# Editing a minibinder against a flavodoxin family protein

The target is a flavodoxin family protein, or possibly one domain of it, from an uncultured Eubacterium species.

Target sequence: MLTCAIVYATPHTNARRLAETMYAVLGPQQCIYMGMMDDQCLLADVIFWGGNTDTVTPEIEEFLEKIKDKIVIPFGDMCKGGAKDLYAIGDYASRVMENIDKKLREMELEKERNRVEKNEQ

Starting binder: MLEELKEEIEKILDMDASEAVKALLKILERVQKRKDKKITRSELQEIIKIAIAAVDENNEESKKAKKIAMDLLKKSGDEKQIEIVSKILSNN

Predicted structure:
């Protein structure tokens, strides 16, 4: 099963509220880590990144270097509170995970088809 | 079943807020009454999204919807997930 980590840069920002909403929808089997920047997130297949693009500290730069080869999905600049906004955040998280999982399965099926075709010729 | 659930939810989200909550409650009651089927993880995700969407309403239908969603979550969810959803639903 495709897994994710949800990471926020500071504990007292809107990103933590969004992270908690995404975690509530995805659940602990799919979301194996939620919290501050930490090496535990490297175990996940997908990283939801809660820092915004306008603020980058040396600590953030170091973390972003560690995850640069992972599938990284930024969410820190997404919409603010309210129930419809929270629905949209949760729906976004579940759709992103479904889409990535579907894409990876399609890539595996294409590789299998190409291998079989070569063996028959 | 998941496709039927998503289609019903899309129609309901276009309604007025008070009518939407009544319709969502009927969906949750129907899901709760299905004793012969286990709720999948994807279906639980949709149920939680519904509960979150209803959080701003302070009427009897909203209270019932939140309760049914929590009952379904307790049967199918993890303790950490239950704790966080409870926090979100009570912060209204």
């Amino acid at each position: 099963m495709l897994t994710c980590a949800i990471v926020y840069a500071t504990p007292h920002t809107n990103a933590r509220r969004l992270a908690e909403t995404m975690y509530a929808v995805l659940g602990p089997q799919q979301c194996i880590y939620m919290g501050m920047m930490d090496d535990q997130c490297l175990l996940a297949d997908v990283i939801f990144w809660g820092g915004n693009t306008d603020t980058v500290t040396p600590e953030i730069e170091e973390f972003l270097e560690k995850i640069k080869d992972k599938i990284v999905i930024p969410f820190g600049d997404m919409c603010k509170g309210g129930a419809k906004d929270l629905y949209a955040i949760g729906d976004y998280a579940s759709r992103v995970m479904e889409n990535i999982d579907k894409k990876l399965r399609e890539m595996e099926l294409e590789k299998e088809r190409n291998r079989v075709e070569k063996n028959e010729q | 079943m998941l496709e039927e659930l998503k289609e019903e939810i899309e129609k309901i989200l276009d309604m007025d807020a008070s009518e939407a909550v009544k319709a969502l409650l009927k969906i949750l009651e129907r899901v709760q009454k299905r004793k012969d089927k286990k709720i999948t993880r994807s279906e639980l995700q949709e149920i939680i999204k519904i509960a979150i969407a209803a959080v701003d309403e302070n009427n009897e239908e909203s209270k019932k919807a939140k309760k049914i969603a929590m009952d379904l979550l307790k049967k199918s969810g993890d303790e950490k997930q239950i704790e966080i959803v409870s926090k979100i639903l009570s912060n209204n």

Every structure and binding outcome here comes from computation rather than experiment.

## Lys49Arg

Binder Lys49, on helix 3, lies against the target's Val25 and Tyr87, forms a salt bridge with Asp91 and hydrogen-bonds to Ser94. With arginine here, binding is expected to decrease, so the starting design remains the template, the base for further edits. The mutant cannot be docked reliably. Its charge is unchanged, so the broader guanidinium group may simply fit less well.

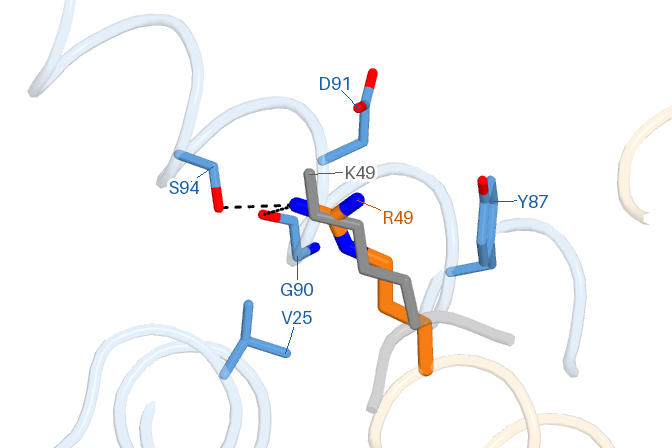
Lys49Arg with target Val25, Tyr87, Asp91 and Ser94, showing the old side chain in gray, the new one in orange and target residues in blue. The close-ups each come from a single predicted structure, whose polar contacts are dashed; only those that persist from model to model count as bonds in the text.

## Lys49Asp + Ile84Phe

Lys49 is edited along with binder Ile84, which rests on target Glu20, Tyr23 and Ala24 from helix 5. This mutant is dropped, as it is predicted to bind far worse. Its placement is uncertain. Aspartate would face target Asp91 with a like charge, though this pair alone cannot assign blame.

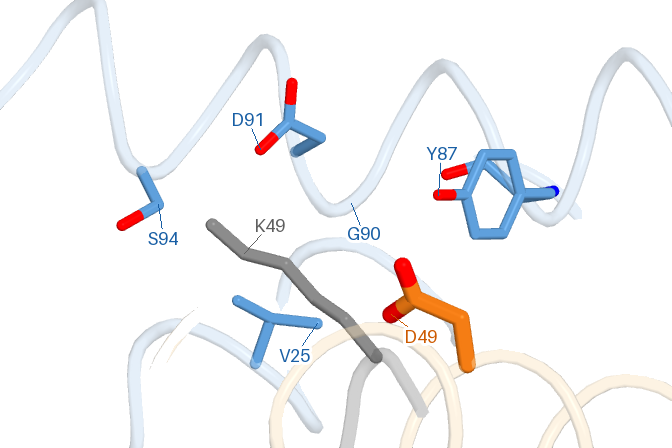
Lys49Asp with target Val25, Tyr87, Asp91 and Ser94.

## Arg41Phe + Gln45Arg

Both helix 3 residues hydrogen-bond to target Gln30, and Gln45 also touches Val25. The predicted effect on affinity is detrimental, and the template stands. No clear binding mode emerges. Phenylalanine cannot replace Arg41's hydrogen bond and arginine may overreach at 45, but either edit could be responsible.

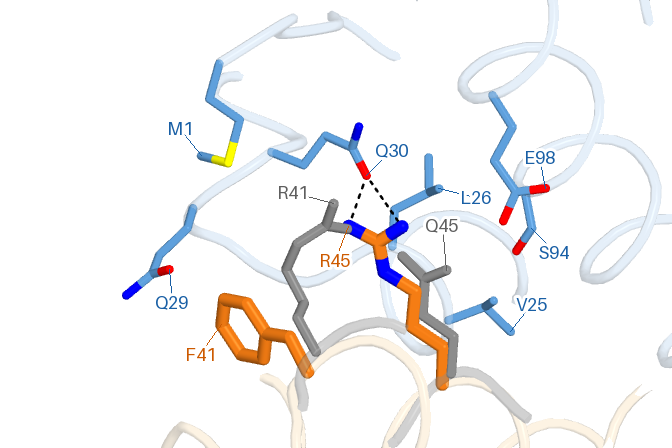
Arg41Phe + Gln45Arg with target Val25, Leu26 and Gln30.

## Asp78Gln + Val85Ala

Asp78, in a binder loop, touches target Pro28, while Val85 on helix 5 meets Ala24. In the model, the pair appears to compromise binding, and it is set aside. The new contacts are unresolved. Alanine might leave a gap over Ala24, but its effect cannot be separated from the loop edit.

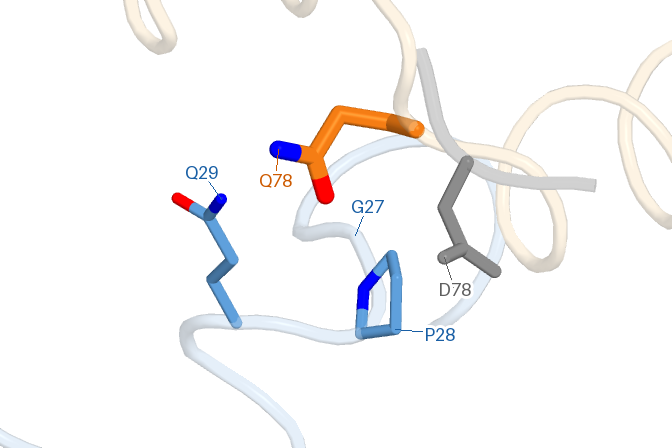
Asp78Gln, laid onto the earlier design's pose, with target Gly27, Pro28 and Gln29.

## Ile84Phe

Ile84, over target Glu20, Tyr23 and Ala24, now changes alone. Binding is expected to stay about level, so the template keeps isoleucine. The ring preserves those contacts and also reaches target Met34. There seems to be room for it, which points to Lys49Asp as the likely cause of the earlier double mutant's large loss.

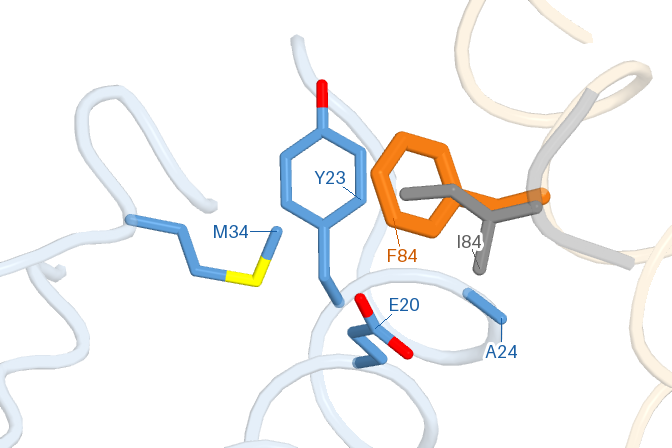
Ile84Phe with target Glu20, Tyr23, Ala24 and Met34.

## Ile48Glu

Ile48 on helix 3 covers target Ala24 and Val25, at the end of a helix. The glutamate mutant is predicted to bind far worse and is discarded. It finds no dependable position on the target, plausibly because a carboxylate would have to shed water against nonpolar side chains.

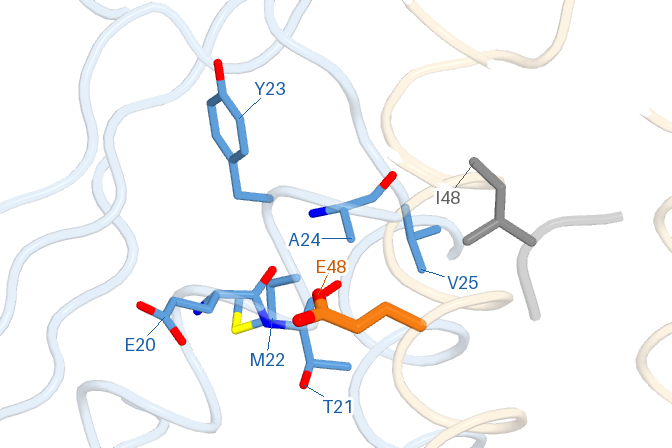
Ile48Glu, laid onto the earlier design's pose, with target Thr21, Ala24 and Val25.

## Ile52Lys

One helical turn along, binder Ile52 sits against target Leu86. The computed effect of lysine on affinity is strongly detrimental, and isoleucine stays. The complex is again poorly defined. A long, charged side chain is probably a poor substitute for compact hydrophobic contact with leucine.

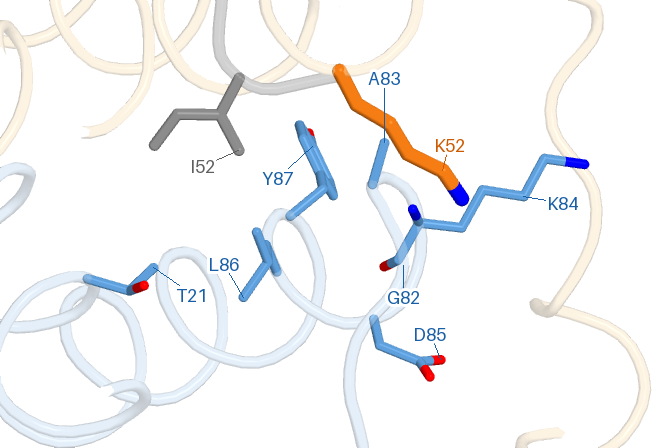
Ile52Lys, laid onto the earlier design's pose, with target Thr21, Ala83, Leu86 and Tyr87.

## Asp56Leu

Asp56, further along helix 3, hydrogen-bonds to the backbone of target Ala83. Leucine appears to boost predicted binding, and this mutant becomes the template. Leu56 nestles against target Gly82, Ala83 and Leu86, suggesting that covering this nonpolar patch is worth more than the hydrogen bond. Elsewhere, binder Lys6 and Asp14 gain salt bridges to target Asp91 and Lys84, respectively, and binder Lys80 reaches Pro28.

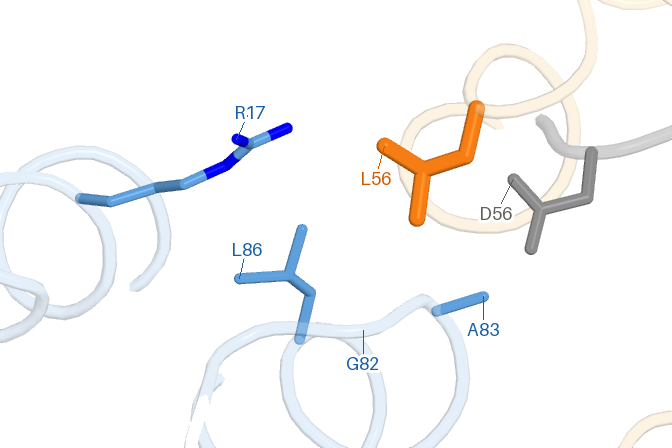
Asp56Leu with target Gly82, Ala83 and Leu86.

## Ile48Leu

Ile48, still on target Ala24 and Val25, is exchanged for its isomer. Binding is expected to fall sharply, and the template is unchanged. Leucine keeps Val25 but loses Ala24. Binder Lys6 switches from target Asp91 to Glu98, Asp14 loses its salt bridge, and Arg41 lets go of the target's Leu26 backbone. New contacts from binder Gln45 and Val85 do not compensate. Isoleucine's branching may help seat the whole interface.

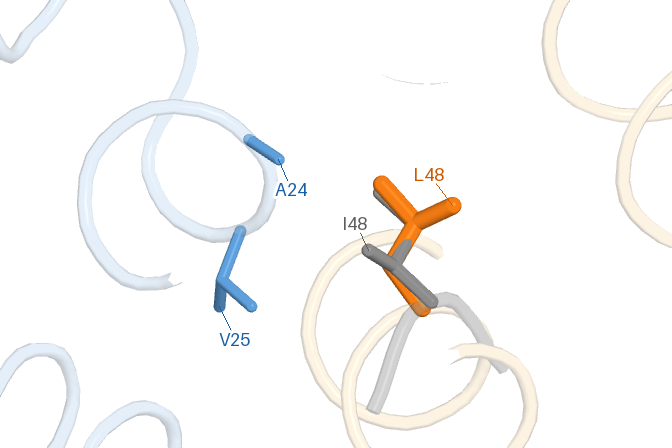
Ile48Leu with target Ala24 and Val25.

## Lys49Arg with Leu56 in place

In this template, binder Lys49 touches target Val25, Tyr87 and Gly90 and pairs with Asp91. The arginine mutant is dropped, with much weaker binding predicted. As before, it cannot be placed with confidence, suggesting that positive charge alone is insufficient.

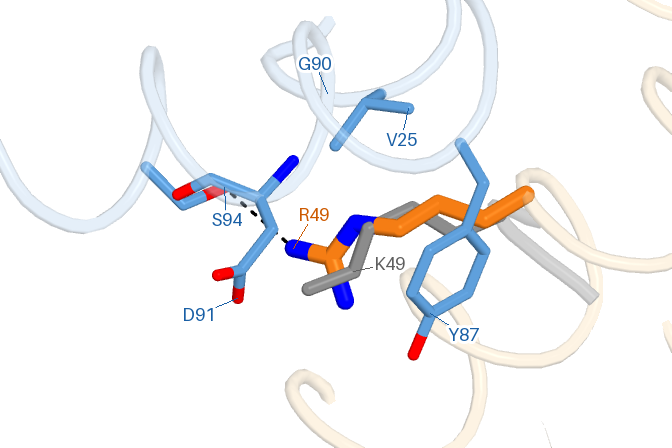
Lys49Arg with target Val25, Tyr87, Gly90 and Asp91.

## Lys49His

The same lysine, running past target Tyr87 to Asp91, becomes histidine. The modelled effect on affinity is severely detrimental, so lysine stays. No reliable complex results. Histidine is shorter and mostly uncharged at neutral pH, and probably cannot maintain the salt bridge.

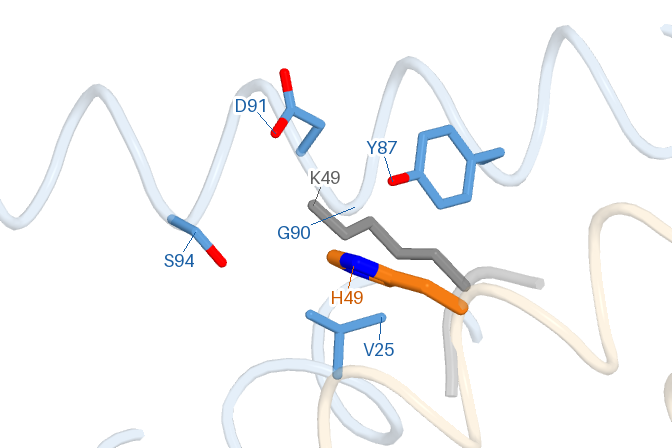
Lys49His with target Val25, Tyr87, Gly90 and Asp91.

## Lys80Glu

Lys80 on binder helix 5 leans on Pro28 in a target loop. Reversing its charge appears to improve predicted binding, and the edit joins Leu56 in the template. Glu80 still touches Pro28, while binder Gln81 gains a hydrogen bond to the target's Val25 backbone. Glutamate finds no charged partner, so the contacts only partly explain the gain.

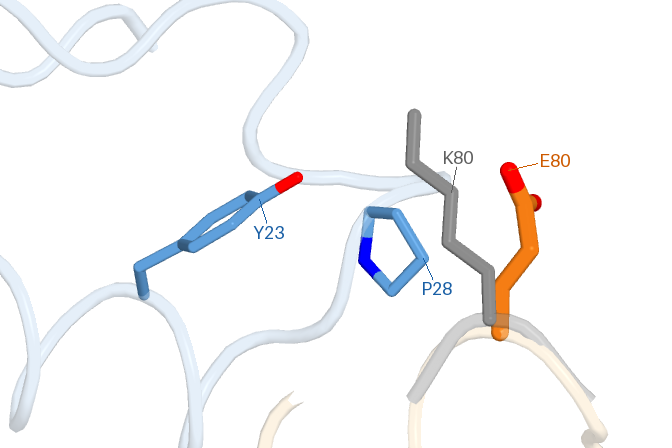
Lys80Glu with target Tyr23 and Pro28.

## Gln45Lys + Ile52Tyr

On helix 3, Gln45 touches target Val25, and Ile52 now contacts both Thr21 and Leu86. With both replaced, binding is expected to decrease greatly, and neither edit is retained. The binding mode is unclear. Tyrosine may be too bulky between the two target helices, although the new lysine could also contribute.

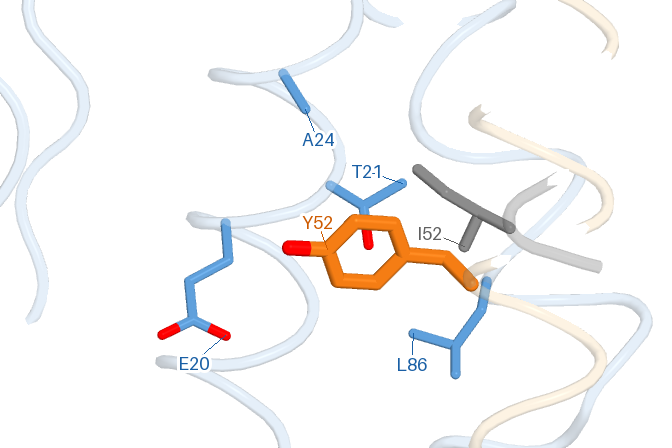
Ile52Tyr with target Thr21, Ala24 and Leu86.

## Lys49Val

Binder Lys49 supplies both nonpolar contact with target Val25 and Tyr87 and a charge for Asp91. The valine mutant is rejected, as it is predicted to bind far worse. It has no well-defined docking position. Valine lacks both reach and charge, and the replacements together suggest that this site needs lysine's slender chain as well as its amine.

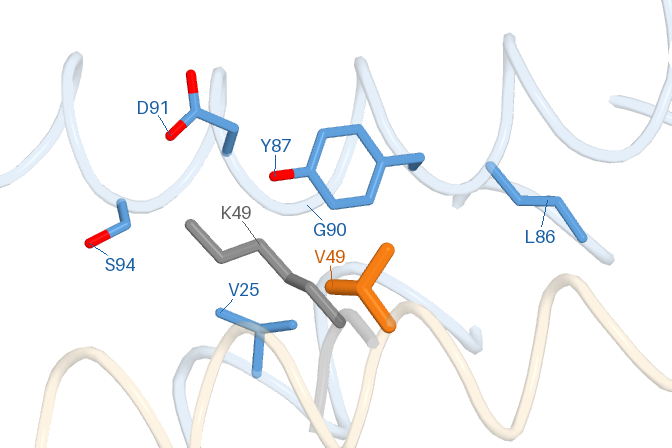
Lys49Val with target Val25, Tyr87, Gly90 and Asp91.

## Gln81His

Gln81 on helix 5 hydrogen-bonds to the backbone of target Ala24 and Val25 and lies against Gly27 and Pro28. The predicted effect of histidine on affinity is beneficial, and it enters the template. His81 keeps the Ala24 bond and the loop contacts but gives up the Val25 bond. Binder Leu13 gains target Ala83 and binder Val85 gains Ala24, while Lys49 leaves Val25 and Ile84 leaves Ala24. The flat ring may sit better against the loop, though the contacts are mixed.

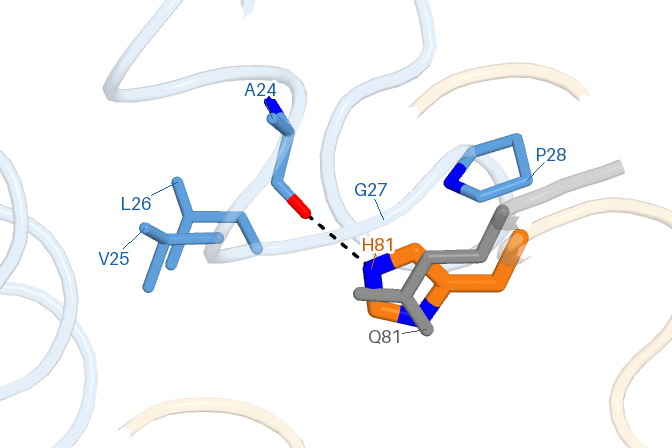
Gln81His with target Ala24, Val25, Gly27 and Pro28.

## Ile48Asn

Binder Ile48, covering target Ala24 and Val25, becomes a small amide. This appears to compromise predicted binding badly, and the template stands. Asn48 touches Val25 and hydrogen-bonds to the Ala24 backbone. Binder Lys49 and Ile84 regain contacts, but Lys6 loses target Asp91, Leu13 loses Ala83 and Glu46 loses Tyr87. A hydrogen bond seemingly cannot replace isoleucine's nonpolar fit.

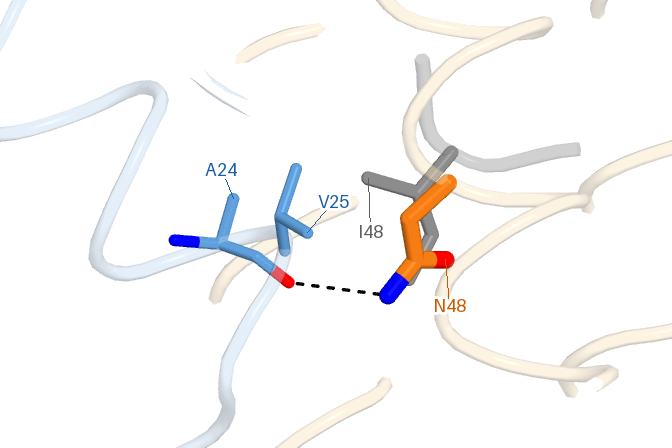
Ile48Asn with target Ala24 and Val25.

## Val55Ser + Asp78Pro

In this template, neither Val55 on helix 3 nor Asp78 in the loop makes lasting contact with the target. With both edited, binding is expected to increase, and the pair is carried forward. Ser55 and Pro78 also lack persistent target contacts, so the interface does not explain the gain. Proline might stiffen the loop, but neither edit is tested alone.

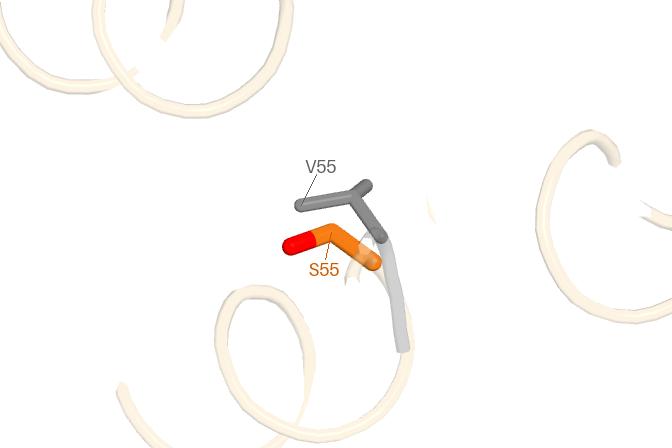
Val55Ser, with no target residue close enough to be drawn.

## The resulting design

The best design carries Val55Ser + Asp56Leu + Asp78Pro + Lys80Glu + Gln81His. It is predicted to bind far better than the starting binder, with a confidently modelled interface.

Final binder: MLEELKEEIEKILDMDASEAVKALLKILERVQKRKDKKITRSELQEIIKIAIAASLENNEESKKAKKIAMDLLKKSGPEEHIEIVSKILSNN

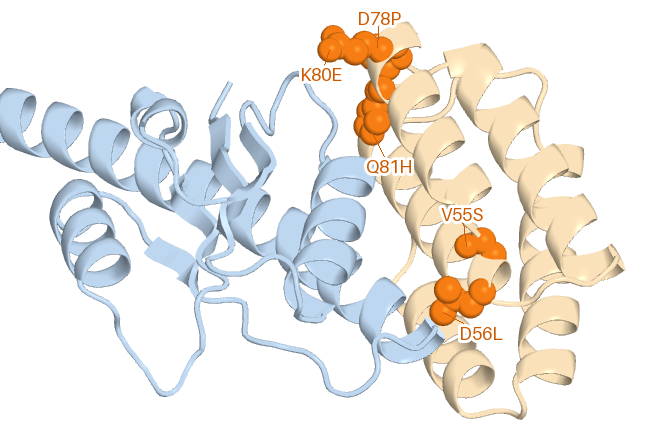
The whole final complex, with the target in pale blue, the binder in pale orange and side chains that differ from the start as orange spheres.

## What this target wants

The predictions favor a closely fitted hydrophobic stripe on binder helix 3: Ile48 on target Ala24 and Val25, Ile52 on Thr21 and Leu86, and Leu56 on Gly82, Ala83 and Leu86. Beside it, they favor lysine at 49, lying along target Tyr87 and pairing with Asp91.

On helix 5, the models prefer Glu80 and His81 against the target's Pro28 loop, with His81 bonding to the Ala24 backbone. Binder position 84 accepts isoleucine or phenylalanine, and Ser55 and Pro78 are favored as a pair. Helix 1 adds Leu13 against target Tyr87 and salt bridges from Lys6 and Asp14, though none of these is tested by an edit.

The predictions argue against charge at 48 or 52 and, less certainly, against bulk at 52 or replacing Arg41 and Gln45. Even conservative swaps such as Ile48Leu and Lys49Arg are disfavored, so at the center of this interface, shape seems to matter as much as chemical class.